The site on Cmr5, a CRISPR type III-B/RAMP module-associated protein from Campylobacterota, poses a problem of mixed chemistry. Its helices display leucine, phenylalanine and alanine close to asparagines, arginines and a glutamate. A binder has to cover nonpolar surface without stranding polar groups that would otherwise be satisfied by water.

The target sequence is: MSKQIDTYIPLAIKAIEALNIANNDGEVAKQFNGYIASFGASMRQAGLLATVLFYANANSKAEKEREKVVTAIEKIIGCSIINNNRVEKSTRAKVENAAVALKLAIRTYKLV

The starting design, a 78-residue minibinder, is: SSFELKVLRELWEVIKGGETDLLKIFDVIKELAEGDDEEAFKFLAFVVFLVENGDEDLNPKKLSEDELIDAFEKFVSQ

Modelled complex:
Amino acid sequence: MSKQIDTYIPLAIKAIEALNIANNDGEVAKQFNGYIASFGASMRQAGLLATVLFYANANSKAEKEREKVVTAIEKIIGCSIINNNRVEKSTRAKVENAAVALKLAIRTYKLV
Amino acid sequence: SSFELKVLRELWEVIKGGETDLLKIFDVIKELAEGDDEEAFKFLAFVVFLVENGDEDLNPKKLSEDELIDAFEKFVSQ
Repeated sequence: MSKQIDTYIPLAIKAIEALNIANNDGEVAKQFNGYIASFGASMRQAGLLATVLFYANANSKAEKEREKVVTAIEKIIGCSIINNNRVEKSTRAKVENAAVALKLAIRTYKLV
Repeated sequence: SSFELKVLRELWEVIKGGETDLLKIFDVIKELAEGDDEEAFKFLAFVVFLVENGDEDLNPKKLSEDELIDAFEKFVSQ
């Protein structure tokens, strides 16, 4: 697909491991795959800024696992998604590609 | 609804008081929504909509309380 997506896949694998999205047995919760899909749907429906704010302001354990989608994307793109209450156009494209790369990288793990 | 009006009034007070940090505004929204994620997201999306369209017509610091309520009702009817 995109060359940027291809570049991001190894970074996504590193993020999955660094954030303990995958356990020591190489397994990823099926619910996390659902969080990635919901992130993408929310971006289309409500926009990236609202979606990131919703995902990034976690208070419960379940919300903290969902927040890892944002943290992983930020590790992949190498910067914060939101700056001064905004998402720049160049960052939006990187986030979209990083989300695709993260979804593809998850496929290399066993979903439990 | 009377709940929605209560939330909008509180948001109006926070915004008119000068708060511009969306994360702090979202913390207020989450407290007011009392754990209802769907309601919290609806109000967050509205605030973000106002910020992203905050020219002369939709600047929340320039809206009266009644104009904010009307804008919200139009926003959710989409």

Every structure and outcome here comes from computational prediction, and none has been measured at the bench. Mutations are always in the binder, and each round is compared with the parent sequence, the best design up to that point. The starting design has no reliably modelled position on the target.

The first round makes Asp37→Glu/Phe43→Ile, both in helix 3, and predicted affinity rises. The binder now takes up a defined pose. Glu37 lies against the target's Phe54 and forms a salt bridge with its Arg66, despite the like charge of target Glu63 nearby. Ile43 makes no lasting contact. Glutamate's extra methylene may supply useful reach, but the mutations arrive together and neither can take the credit alone. Both are carried forward.

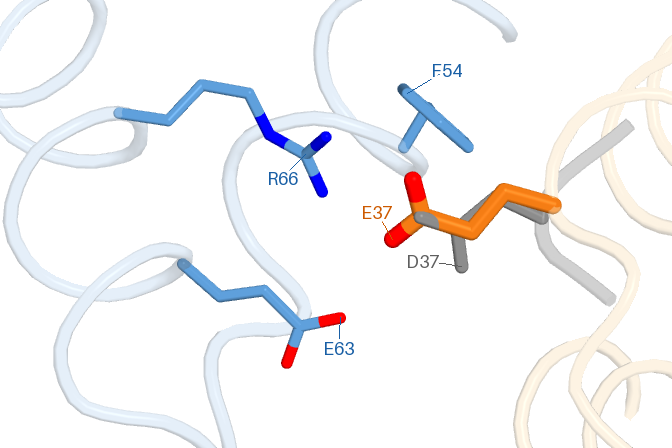
Asp37→Glu is shown with target Phe54, Glu63 and Arg66, with the old side chain gray, the new one orange and target residues blue, as in all close-ups. In every panel, a dashed line is a polar contact in that particular model; the discussion ignores those that don't recur across predictions.

Phe41→Met, also in helix 3, is predicted to impair binding. The phenylalanine rests on the target's Ala46, Ala50 and Phe54, whereas methionine keeps Ala50 and Phe54 but loses Ala46. Alanines leave room for a bulky partner, and a broad ring probably covers this surface better than a narrow, flexible chain. Phe41 stays.

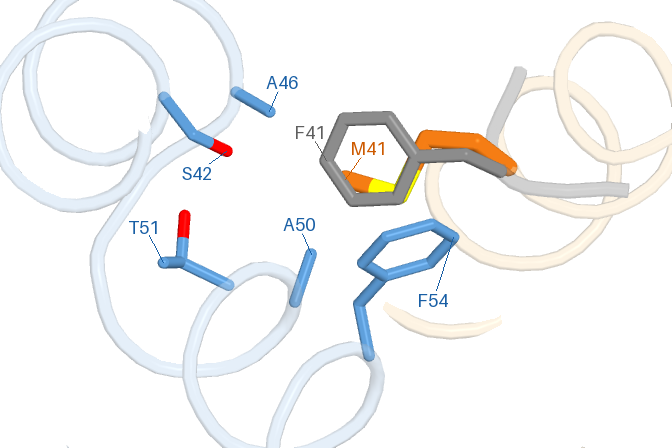
Phe41→Met is shown with target Ser42, Ala46, Ala50, Thr51 and Phe54.

With Lys30→Glu in helix 2, predicted affinity falls. Lys30 hydrogen-bonds to target Asn57 and pairs with target Glu63, while the variant has no dependable pose. Reversing the charge would put one carboxylate near another and remove a hydrogen-bond donor, a likely reason for the loss. The lysine is retained.

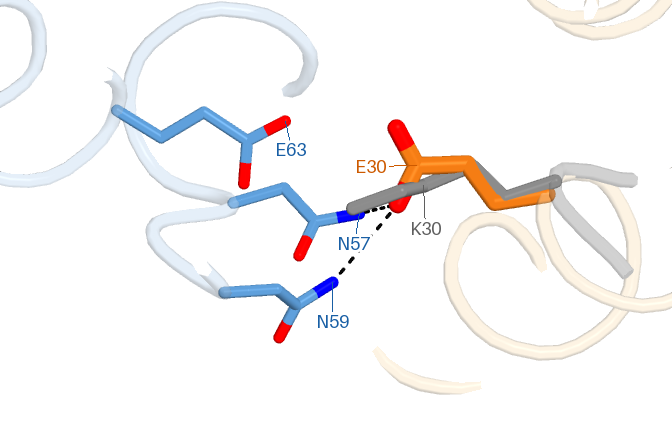
Lys30→Glu is shown with target Asn57, Asn59 and Glu63.

The next round, Leu63→Asp/Gln78→Asn, is predicted to impair binding. Neither of these binder loop residues touches the target consistently in the parent sequence, yet the variant cannot be placed with confidence. The contacts do not explain this, although an effect on the binder's own fold is possible. Both mutations are dropped.

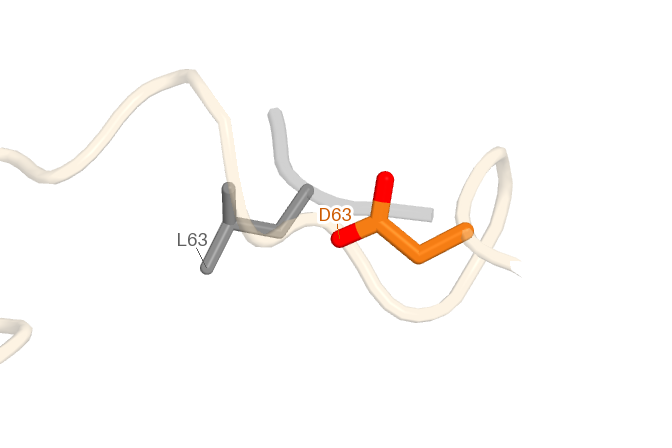
Leu63→Asp is overlaid on the parent's pose, with no target residue near enough to draw.

Leu23→Met, in helix 2, brings a large rise in predicted affinity. Leucine meets only the target's Leu53. Methionine keeps that contact and extends to target Ala56 and Asn57. Its longer, unbranched chain seems able to follow the target helix out to its polar end, covering more surface while staying nonpolar. Met23 joins the parent sequence.

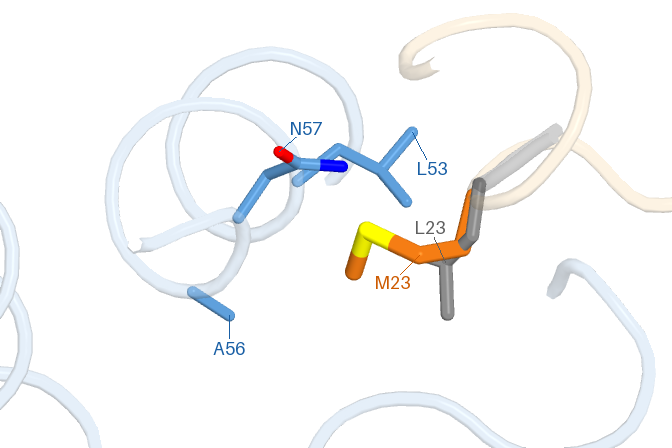
Leu23→Met is shown with target Leu53, Ala56 and Asn57.

When Lys30→Thr is tried, predicted affinity falls steeply. In this parent, the lysine hydrogen-bonds to target Asn57, including its backbone, and makes the salt bridge to target Glu63. Threonine only grazes Asn57, and the binder's Met23 loses its contact with that residue too. Together with the glutamate result, this suggests that avoiding repulsion is not enough, and that the position needs lysine's reach and positive charge. Lys30 remains.

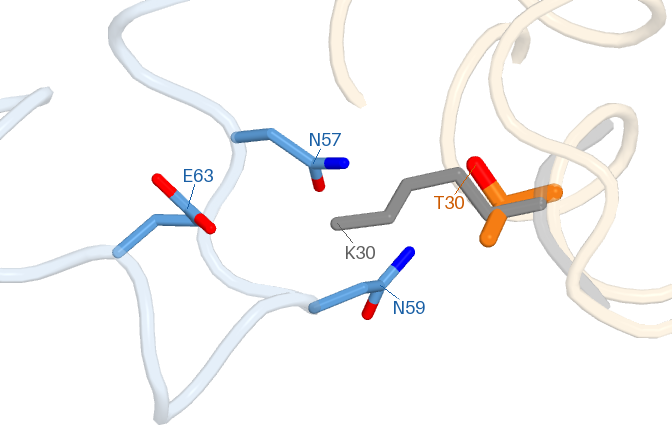
Lys30→Thr is shown with target Asn57, Asn59 and Glu63.

Leu44→Ala, in helix 3, is predicted to impair binding severely. Leu44 sits against the target's Leu53 and Phe54, in the middle of the nonpolar patch, and with alanine no reliable pose emerges. Trimming the side chain to a methyl group presumably leaves a gap where close packing matters. The mutation is discarded.

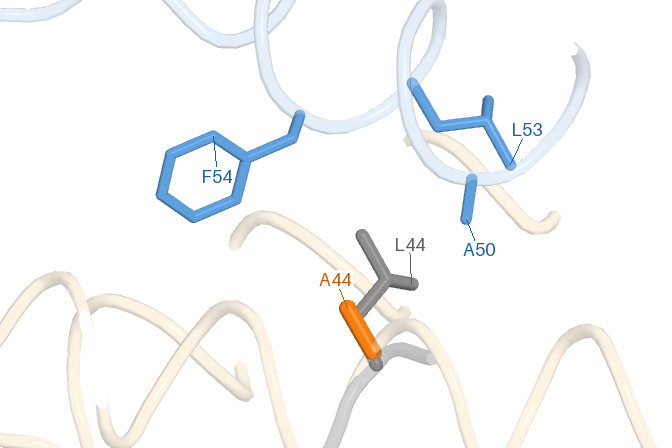
Leu44→Ala is shown with target Ala50, Leu53 and Phe54.

For Met23→Leu/Glu37→Lys, predicted affinity falls sharply. The binder no longer settles in a defined position. One mutation undoes the extension toward target Ala56 and Asn57, already seen to be valuable. The other puts a positive charge where Glu37 pairs with target Arg66. Both could contribute, and this round cannot divide the loss between them. Neither is kept.

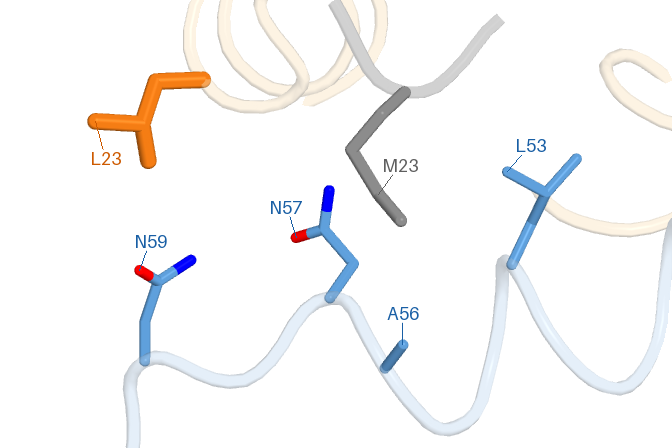
Met23→Leu is overlaid on the parent's pose, with target Leu53, Ala56, Asn57 and Asn59.

Phe26→Met, in helix 2, is predicted to impair binding by a wide margin. The ring contacts the target's Leu53, Phe54 and Asn57, and methionine holds Phe54 and Asn57 but lets go of Leu53. Elsewhere in the binder, Leu44 gains target Ala50 while Met23 loses target Asn57. The slimmer side chain appears to fill this spot poorly and to shift the packing around it. The parent sequence is unchanged.

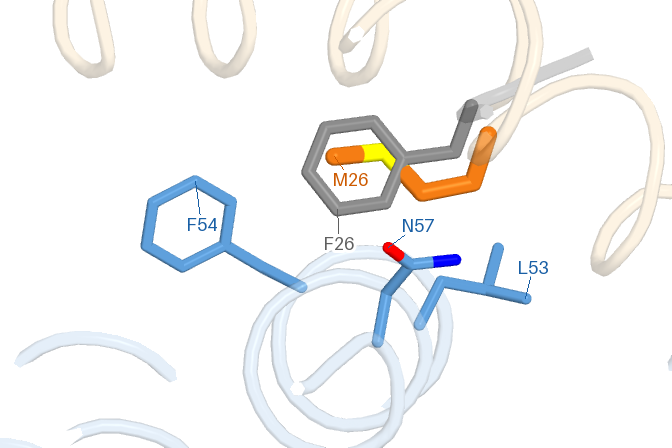
Phe26→Met is shown with target Leu53, Phe54 and Asn57.

Combining Glu37→Met/Val48→Ile in helix 3 produces a large fall in predicted affinity. The variant's placement is too uncertain to read contacts from. Methionine cannot replace the salt bridge from Glu37 to target Arg66, and isoleucine adds bulk where Val48 already fits against target Leu49 and Ala50. Lost charge pairing and crowding are both plausible, but are not separated here. Both mutations are set aside.

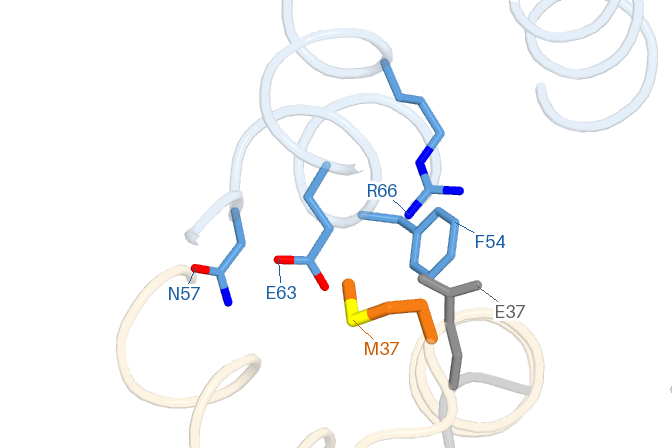
Glu37→Met is shown with target Phe54, Asn57, Glu63 and Arg66.

Met23→Gln is predicted to impair binding greatly. Glutamine is about as long as methionine, but the contacts with target Leu53, Ala56 and Asn57 give way to an undefined pose. An amide is costly to strip of water against leucine and alanine. Read alongside Leu23, this suggests that the position needs both length and nonpolar character. Met23 is retained.

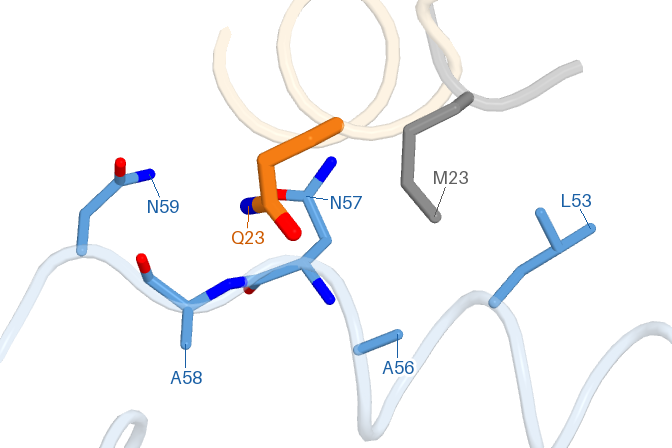
Met23→Gln is overlaid on the parent's pose, with target Leu53, Ala56, Asn57, Ala58 and Asn59.

With Phe26→Leu, predicted affinity rises. Leucine keeps the ring's contacts with target Leu53, Phe54 and Asn57, and the binder's Leu44 gains target Ala50. That gain also appeared with Met26, so it cannot explain the result alone. The difference is that leucine holds on to Leu53 and leaves Met23 in touch with Asn57. A compact, branched side chain may let the helices sit closer without opening a gap. Leu26 enters the parent sequence.

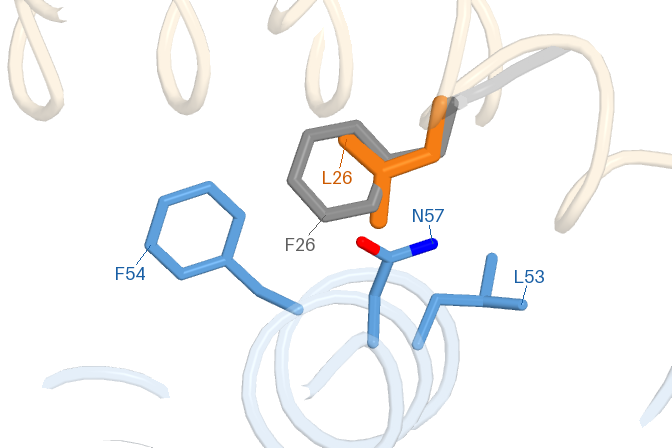
Phe26→Leu is shown with target Leu53, Phe54 and Asn57.

Predicted affinity falls heavily with Asp27→Ser/Glu34→Gly. Asp27, in helix 2, hydrogen-bonds to target Asn57, while Glu34 lies in a loop with no persistent target contact. The variant has no trustworthy pose. Position 27 is the more obvious suspect, though glycine could also loosen the loop. The pair is not adopted.

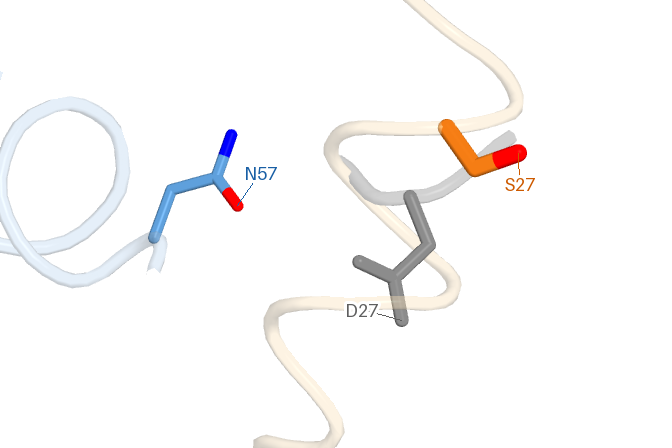
Asp27→Ser is shown with target Asn57.

Glu34→Gly/Glu38→Pro leaves predicted affinity about level. Neither the loop position nor position 38, early in helix 3, makes lasting target contact before or after, and proline is often tolerated near the start of a helix. The binder's Ala40 picks up target Phe54 with no evident benefit. Gly34 is therefore acceptable, at least alongside Pro38, but the parent sequence stays as it is.

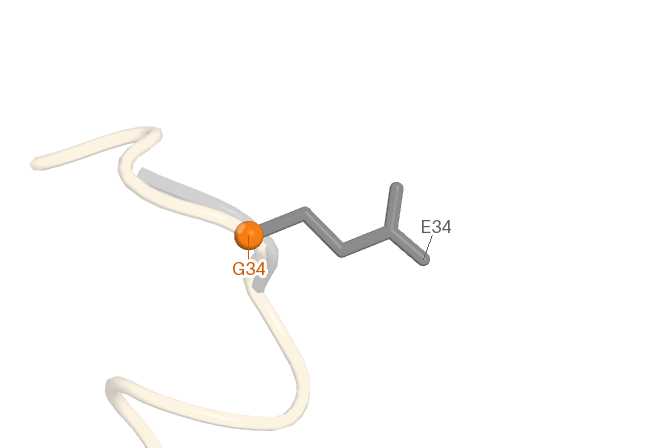
Glu34→Gly is shown, with no target residue close enough to appear.

On its own, Asp27→Ser is predicted to impair binding substantially. It is thus enough to cause a large loss without Gly34. Serine still hydrogen-bonds to target Asn57, so the contacts alone do not account for the result. A charged carboxylate may be a stronger partner than a hydroxyl, or it may help orient the binder's Lys30 a turn along the helix. Asp27 stays.

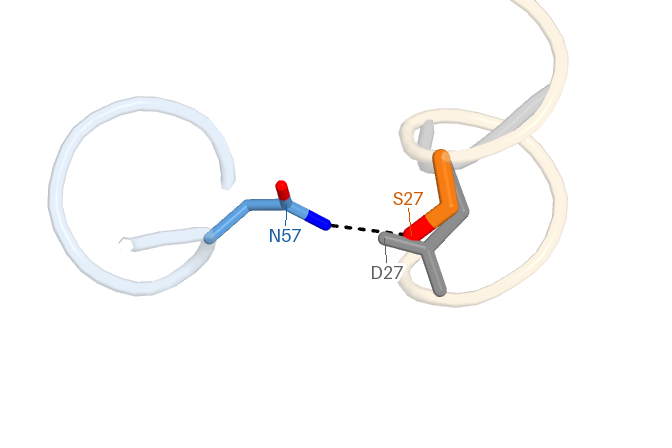
Asp27→Ser, as a single mutation, is shown with target Asn57.

Glu37→Lys, made by itself, sends predicted affinity down sharply. The parent's glutamate lies on target Phe54 and pairs with target Arg66, whereas the lysine variant finds no settled pose. Lysine might have been expected to suit the nearby target Glu63, but the result suggests that Arg66 decides which charge belongs here. The mutation is rejected.

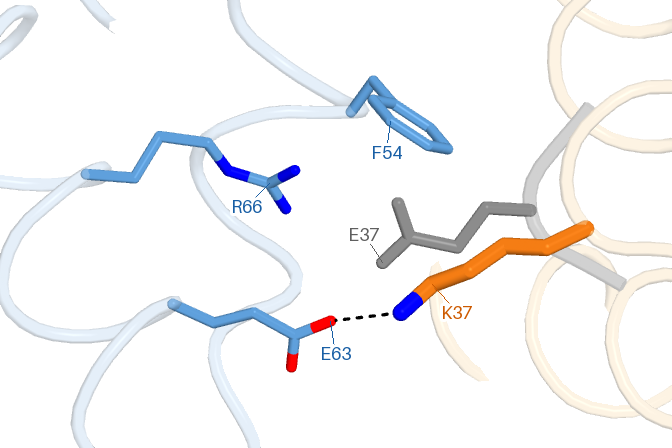
Glu37→Lys is shown with target Phe54, Glu63 and Arg66.

The best design overall carries Leu23→Met/Phe26→Leu/Asp37→Glu/Phe43→Ile. It has a confidently modelled interface, and its predicted affinity is far above that of the starting design.

Its sequence is: SSFELKVLRELWEVIKGGETDLMKILDVIKELAEGDEEEAFKILAFVVFLVENGDEDLNPKKLSEDELIDAFEKFVSQ

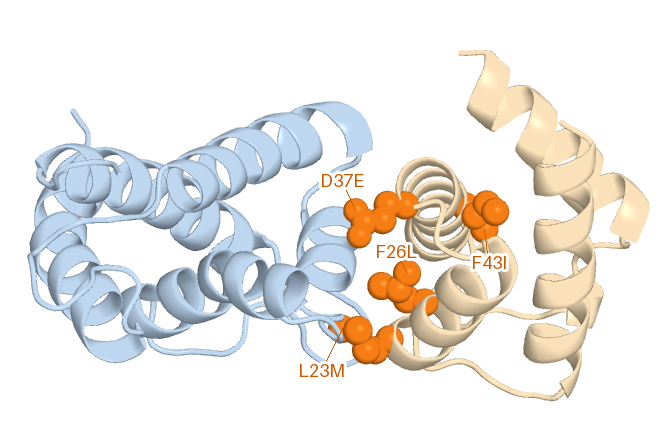
The whole final complex is shown with the target pale blue, the binder pale orange and the side chains that differ from the start as orange spheres.

The predictions favor a binder that covers the target's Ala46, Leu49, Ala50, Leu53 and Phe54 with closely fitted nonpolar side chains from helices 2 and 3. Shape matters as well as hydrophobicity. Binder position 23 does best with a long, nonpolar methionine that reaches target Ala56 and Asn57. Position 26 prefers leucine to phenylalanine, and either to methionine. Position 41 favors an aromatic ring over methionine, and position 44 needs more bulk than alanine offers.

Around this core, the predictions favor specific polar partners: binder Asp27 and Lys30 for target Asn57, Lys30 also for target Glu63, and Glu37 for target Arg66. The modelled interface extends further, with binder Thr20 and Leu22 making backbone hydrogen bonds to target Asn85, Leu22, Val48 and Glu52 lying against target Leu49, and binder Glu56 pairing with target Arg86. None of these further positions is varied alone, so their preferences remain open.

The changes to avoid, on these predictions, are charge reversal at binder position 30 or 37, short neutral replacements at 27 or 30, a polar amide at 23, and trimming at 44. Positions away from the interface also call for care, since some tolerate change while others cost predicted affinity without touching the target.